# Nanobody design against a gamma-butyrobetaine hydroxylase-like domain

The target was a gamma-butyrobetaine hydroxylase-like N-terminal domain-containing protein from Hyphomicrobiales.

Target sequence: MGLQPQSTVDGPLFDANDAPEEIVVARGGRDFRMSWTDGSKAETGAEQLRLRCRCAWCTRARADGEFPNAFEDVAIVAIEPFGAHAAHIRFSDGHDRGIFPWTYLRGIATGAAEAAVRPRG

Starting nanobody, numbered sequentially: QVQLVESGGGVVQTGDSLMLSCTVSGHDSSSYYSGWFRQTPRKQREFVAAINPSGGFKIYGNSVKGRFTVSRDNAKNMVYLRMNSLKPEDTAVYFCAVTVSSPQLAVDPELIDYWGQGTQVTVSS

Predicted structure:
Amino acid sequence: MGLQPQSTVDGPLFDANDAPEEIVVARGGRDFRMSWTDGSKAETGAEQLRLRCRCAWCTRARADGEFPNAFEDVAIVAIEPFGAHAAHIRFSDGHDRGIFPWTYLRGIATGAAEAAVRPRG
Amino acid sequence: QVQLVESGGGVVQTGDSLMLSCTVSGHDSSSYYSGWFRQTPRKQREFVAAINPSGGFKIYGNSVKGRFTVSRDNAKNMVYLRMNSLKPEDTAVYFCAVTVSSPQLAVDPELIDYWGQGTQVTVSS
């Protein structure tokens, strides 16, 4: 009875849009891991991020049926925050337009965000 | 001209802690991205850690996560690497690294603009 406020404040103790507390890279930037203050973690590979880039150039390539189905040996070469809620990620294939909201990065790592695929031709 | 001088290296035992320092001079502001790399003989430089200009965003290599902490003191133009729970595998020459040409936390050593001369850390069993 007197504990109703507890249940209404049991939502996320952190804003899921916030940057992770810690970012770890492995294997020369081919693996990417994030940790948040609530103890949650997410891990994915650079290729999975590259396949799921939603920048205007990648979006256009998918619409035109020209987006690759693989990026062999691609690695993250640089990362920086982009605004309060996203990361700018640069890849070893020269692609530097990747803006990834932290929530999207988490979705990729958990399998909730699917790679954009070519339109059926 | 940016100049980087590392200090704090030495010989320690497994399990010890050590703090490396890097003095950054020759740049008019603290608006630089910085980090640490390490190298053993005949291998390429391995990414250790990087930190943005404000100190609010940091990334680490997997081999050091949970054990090493990068930090900076912009009033002193110093960048630090605190190394805890040292292992023999951490034995290397450690290099301070700075990028001023673009706003990025560089993981790839080819993106680094300036390197220090390195400081040796040796962890004995």

All structures and binding effects were computed predictions, with no experimental measurements behind them.

## Round 1

Swapping proline 103 to leucine and leucine 105 to methionine, both in CDR3, was predicted to be harmful. Position 103 still only grazed target Glu80, and Met105 kept the backbone hydrogen bond to target Ile79. Binder Ile59 even gained packing, so the contacts did not explain the loss. The starting design remained the incumbent.

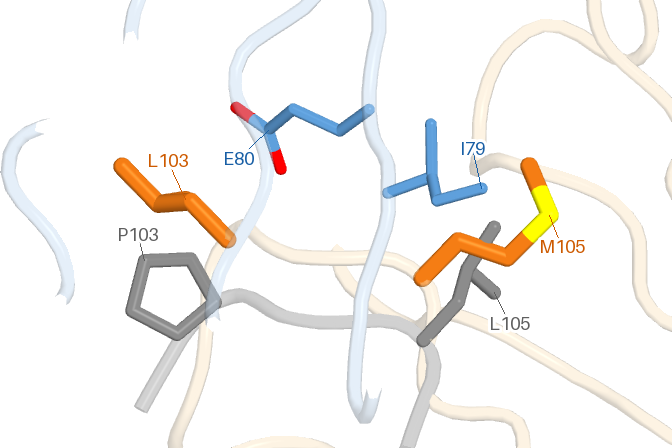
Leucine 105 to methionine and proline 103 to leucine near target Ile79 and Glu80, with old side chains gray, new ones orange and target residues blue. The close-ups each come from a single predicted structure, whose polar contacts are dashed; the discussion ignores those that don't recur across predictions.

## Round 2

Isoleucine 59 to leucine in CDR2, with leucine 105 to tyrosine, gave a large predicted loss. The original residues had packed against target Ile23 and hydrogen-bonded to target Ile79, respectively. The variant could not be placed reliably on the target, leaving the cause unclear, and it was dropped.

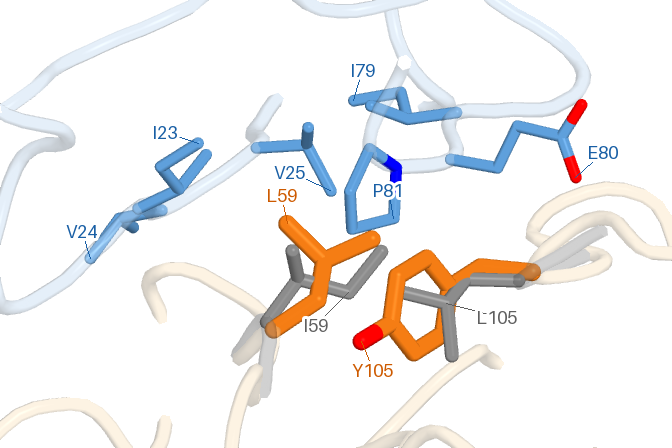
Leucine 105 to tyrosine and isoleucine 59 to leucine, with target Ile23 to Val25 and Ile79 to Pro81.

## Round 3

The predicted effect of isoleucine 59 to phenylalanine and, in CDR3, leucine 111 to histidine was negative. Phe59 reached beyond target Ile23 to Val25 and Ile79, but His111 lost the leucine's contact with target Val77. Binder Phe47 and Asn62 also lost packing and a backbone bond, respectively, at target Val25, suggesting that the ring crowded its neighbours. The incumbent stayed.

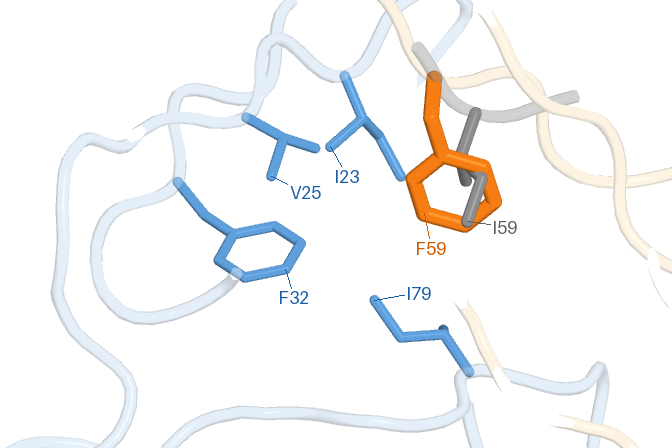
Isoleucine 59 to phenylalanine, with target Ile23, Val25, Phe32 and Ile79.

## Round 4

Tyrosine 33 to asparagine in CDR1 and valine 107 to proline in CDR3 were predicted to be very harmful together. Asn33 gave up a faint contact with target Glu80. Pro107 still packed against target Val25 and Val77, but positions 107 and 108 both lost their backbone bonds to Val77. Proline has no amide hydrogen to donate, which probably disrupted this pairing. Neither swap was kept.

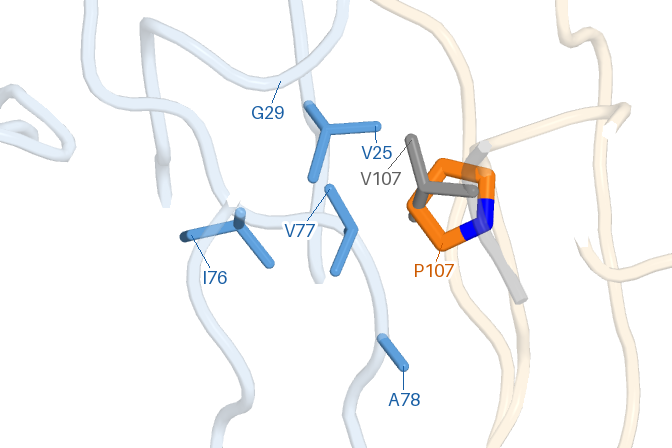
Valine 107 to proline, with target Val25 and Ile76 to Ala78.

## Round 5

Glycine 56 to aspartate in CDR2, with aspartate 108 to serine in CDR3, brought a predicted gain. Position 56 had no lasting target contact before or after, and Ser108 preserved the packing and backbone bond with target Val77. Binder Ile59 added contacts with target Val25 and Ile79. Removing a charge beside a hydrophobic residue may have helped, though the swaps were not tested separately. This design became the incumbent.

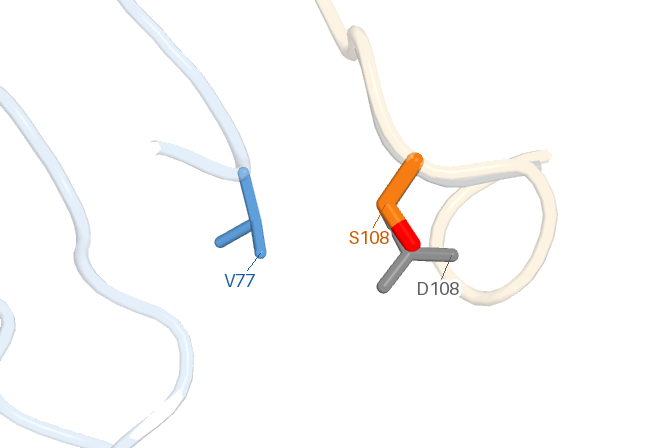
Aspartate 108 to serine beside target Val77.

## Round 6

Phenylalanine 57 to tryptophan in CDR2 and serine 102 to asparagine in CDR3 had a negative predicted effect. Trp57 kept the contacts with target Ile23, Pro81 and Trp102 and added Ala19. However, Asn102 lost the serine's hydrogen bond to target Arg90, and binder Tyr33 lost its bond and packing with target Glu80. Those polar contacts may have mattered more than the larger ring. Both swaps were discarded.

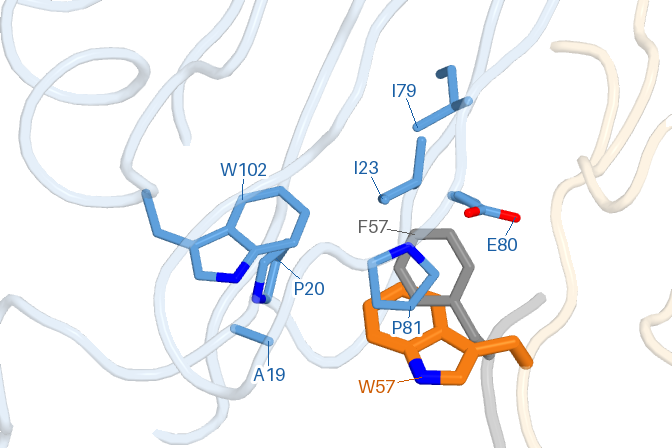
Phenylalanine 57 to tryptophan, with target Ala19, Ile23, Pro81 and Trp102.

## Round 7

A large predicted loss followed proline 103 to histidine and serine 108 to leucine. His103, like the proline, only brushed target Glu80. Leu108 packed against target Val77 but no longer made the backbone bond. Its bulk may have fitted poorly there, although the histidine could also have contributed. The incumbent was unchanged.

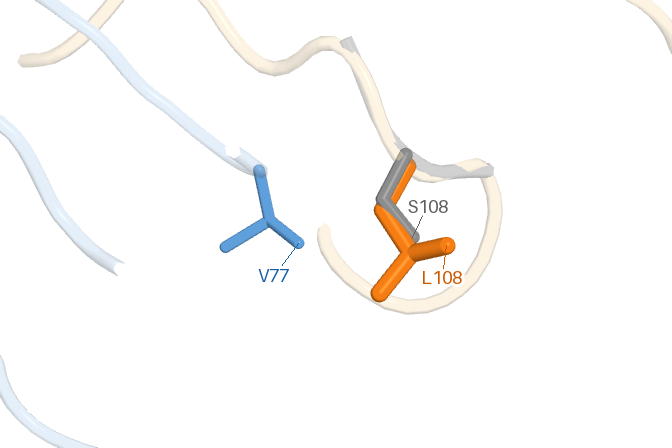
Serine 108 to leucine beside target Val77.

## Round 8

Lysine 58 to arginine in CDR2, paired with leucine 105 to phenylalanine, was predicted to be strongly harmful. Position 58 stayed in marginal contact with target Ile23. Phe105 kept its backbone bond and added packing on target Ile79, Glu80 and Pro81, while binder Tyr33 lost packing on target Glu80 and binder Ile59 on target Val25. The ring may have displaced better contacts. The pair was dropped.

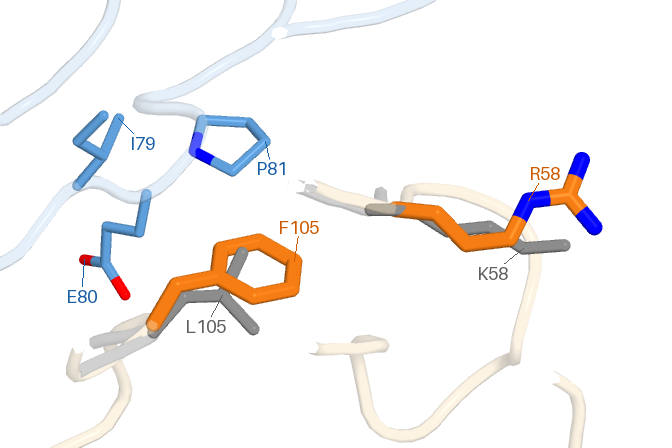
Leucine 105 to phenylalanine and lysine 58 to arginine, with target Ile79, Glu80 and Pro81.

## Round 9

In CDR1, tyrosine 33 to arginine and serine 34 to proline were predicted to be helpful. The tyrosine's hydrogen bond and packing with target Glu80 gave way to a salt bridge, and binder Leu105 gained a backbone hydrogen bond to the same glutamate. Position 34 made no consistent target contact either way. Charge pairing was a plausible cause, though the proline may also have shaped the loop. Both swaps entered the incumbent.

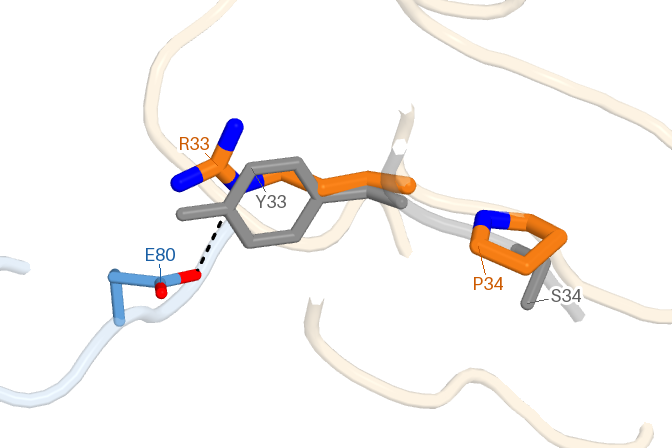
Tyrosine 33 to arginine and serine 34 to proline, with target Glu80.

## Round 10

For proline 103 to alanine and leucine 105 to lysine, the predicted effect was strongly negative. Ala103 lost a faint contact with target Glu80, while Lys105 kept both backbone bonds and added a salt bridge to that residue. Binder Ile59 lost packing on target Val25. With binder Arg33 already pairing with the glutamate, a second charge may have been poor compensation for losing a hydrophobic side chain. The incumbent stood.

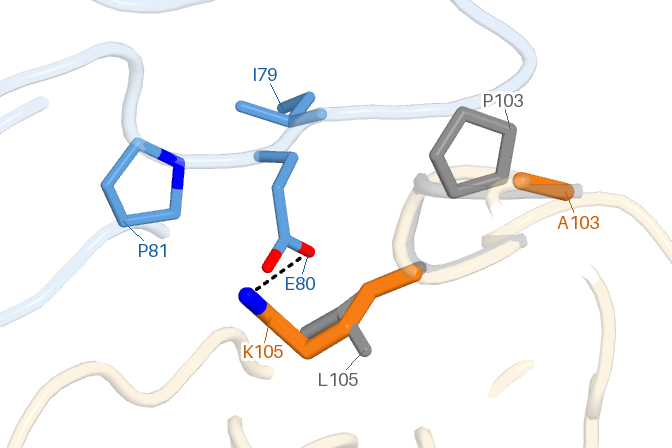
Leucine 105 to lysine and proline 103 to alanine, with target Ile79, Glu80 and Pro81.

## Round 11

Glutamine 104 to methionine and leucine 105 to isoleucine produced a predicted gain. Met104 gave up a hydrogen bond to the backbone of target His88, but kept the packing on target Ala78, Ile79, Glu80 and His88 and extended it to Ile89 and Arg90. Ile105 retained both backbone bonds, and binder Arg33 added packing on target Glu80. A flexible nonpolar chain plausibly suited this surface, and isoleucine's branching may have favored a strand-like backbone. The pair was carried forward.

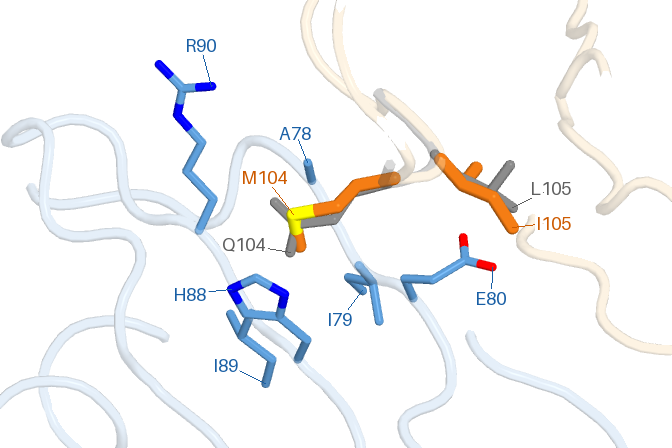
Glutamine 104 to methionine and leucine 105 to isoleucine, with target Ala78 to Glu80 and His88 to Arg90.

## Round 12

Proline 103 to tryptophan with serine 108 to threonine was predicted to be harmless, without a clear benefit. Even tryptophan only grazed target Glu80. Thr108 kept the packing on target Val77 but lost the backbone bond, suggesting that losing this bond did not by itself explain round 7. The incumbent was retained.

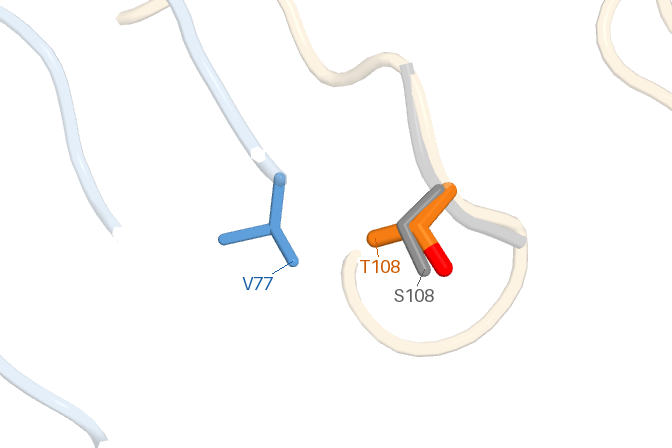
Serine 108 to threonine beside target Val77.

## Round 13

The predicted effect of tyrosine 32 to phenylalanine in CDR1 and lysine 58 to arginine was about neutral. Position 32 had no regular target contact before or after, and position 58 remained at the fringe of target Ile23. This pointed to Phe105 as the likelier problem in round 8. Neither swap was adopted.

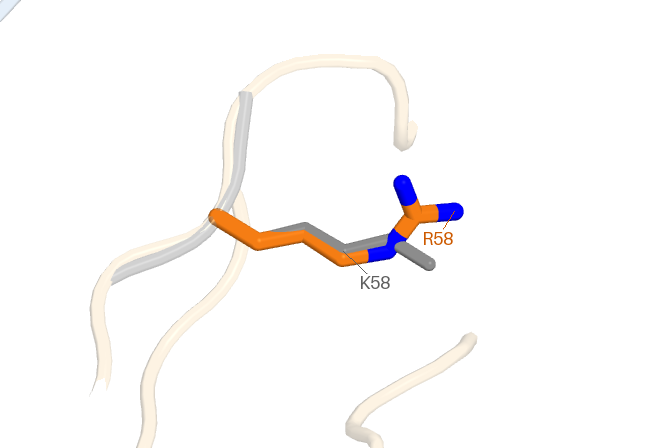
Lysine 58 to arginine, with no target residue close enough to be drawn.

## Round 14

Phenylalanine 57 to tryptophan, now with alanine 106 to serine in CDR3, led to a predicted loss. Both rings packed against target Ile23, Ile79, Pro81 and Trp102, and position 106 still only skimmed target Val77 and Ala78. The unchanged contacts offered no explanation, though tryptophan had also featured in the loss in round 6. The incumbent stayed.

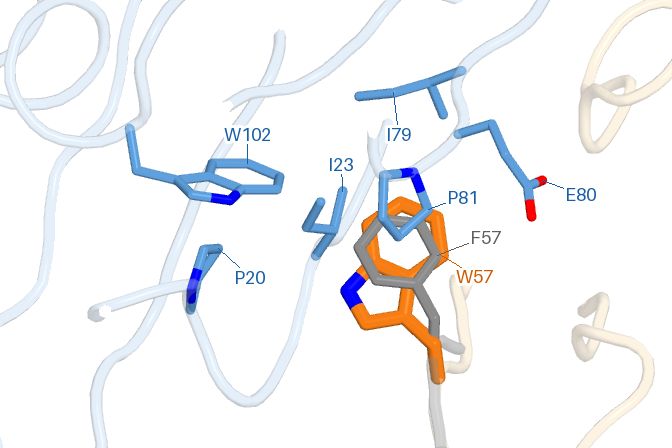
Phenylalanine 57 to tryptophan, with target Pro20, Ile23, Ile79 to Pro81 and Trp102.

## Round 15

Phenylalanine 57 to histidine and leucine 111 to glycine were predicted to be very harmful. His57 kept only target Pro81, losing Ile23, Ile79 and Trp102. Gly111 left target Val77 and merely brushed Arg90, and binder Ser108 lost its backbone bond to target Val77. Stripping hydrophobic cover from two patches probably caused the loss. Both swaps were discarded.

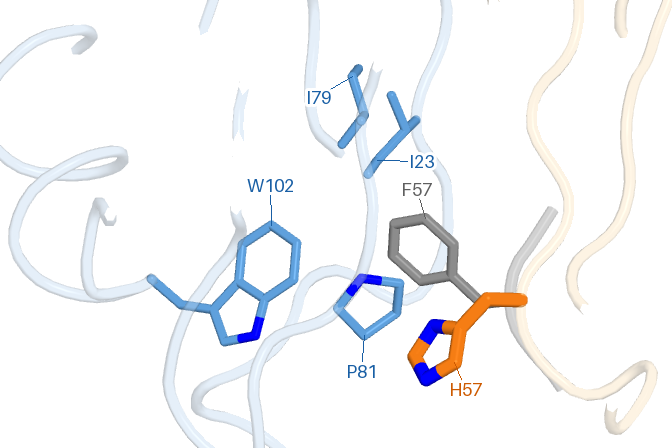
Phenylalanine 57 to histidine, with target Ile23, Ile79, Pro81 and Trp102.

## The final design

The best design came from round 11 and carried Arg33, Pro34, Asp56, Met104, Ile105 and Ser108. It showed a large predicted gain over the start, with a confidently modelled interface.

Final sequence: QVQLVESGGGVVQTGDSLMLSCTVSGHDSSSYRPGWFRQTPRKQREFVAAINPSGDFKIYGNSVKGRFTVSRDNAKNMVYLRMNSLKPEDTAVYFCAVTVSSPMIAVSPELIDYWGQGTQVTVSS

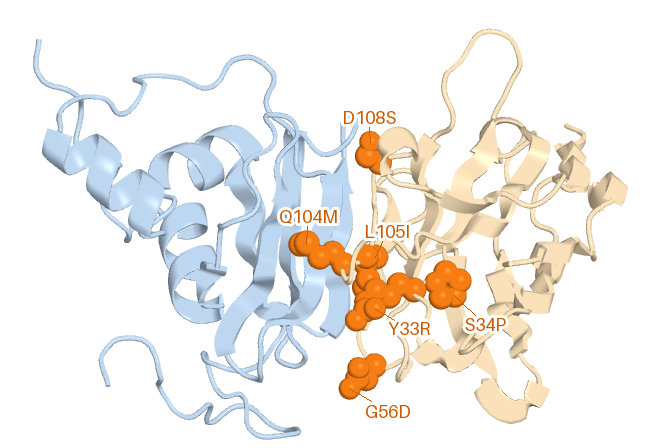
The final complex, with the target pale blue, the binder pale orange and side chains that differ from the start as orange spheres.

## What the target wants from a binder

The predictions favored backbone pairing along two target strands. Binder framework residues Tyr60 and Asn62 bonded to the strand containing target Ile23 and Val25, while binder Ile105, Val107 and Ser108 bonded to target Ile79 and Val77.

Around these bonds, they favored hydrophobic side chains of moderate size: Phe57 against target Ile23, Ile79, Pro81 and Trp102, Ile59 and Phe47 against target Val25, Met104 across target Ala78 to Glu80 and His88 to Arg90, and Leu111 against target Val77. They also favored arginine at binder position 33 opposite target Glu80, isoleucine or leucine at 105, and a small uncharged residue at 108.

Because swaps came in pairs, individual effects remained inferences. With that caveat, the predictions argued against proline at binder position 107, aromatic residues or lysine at 105, leucine at 108, tryptophan or histidine at 57, and replacing Ile59 or Leu111.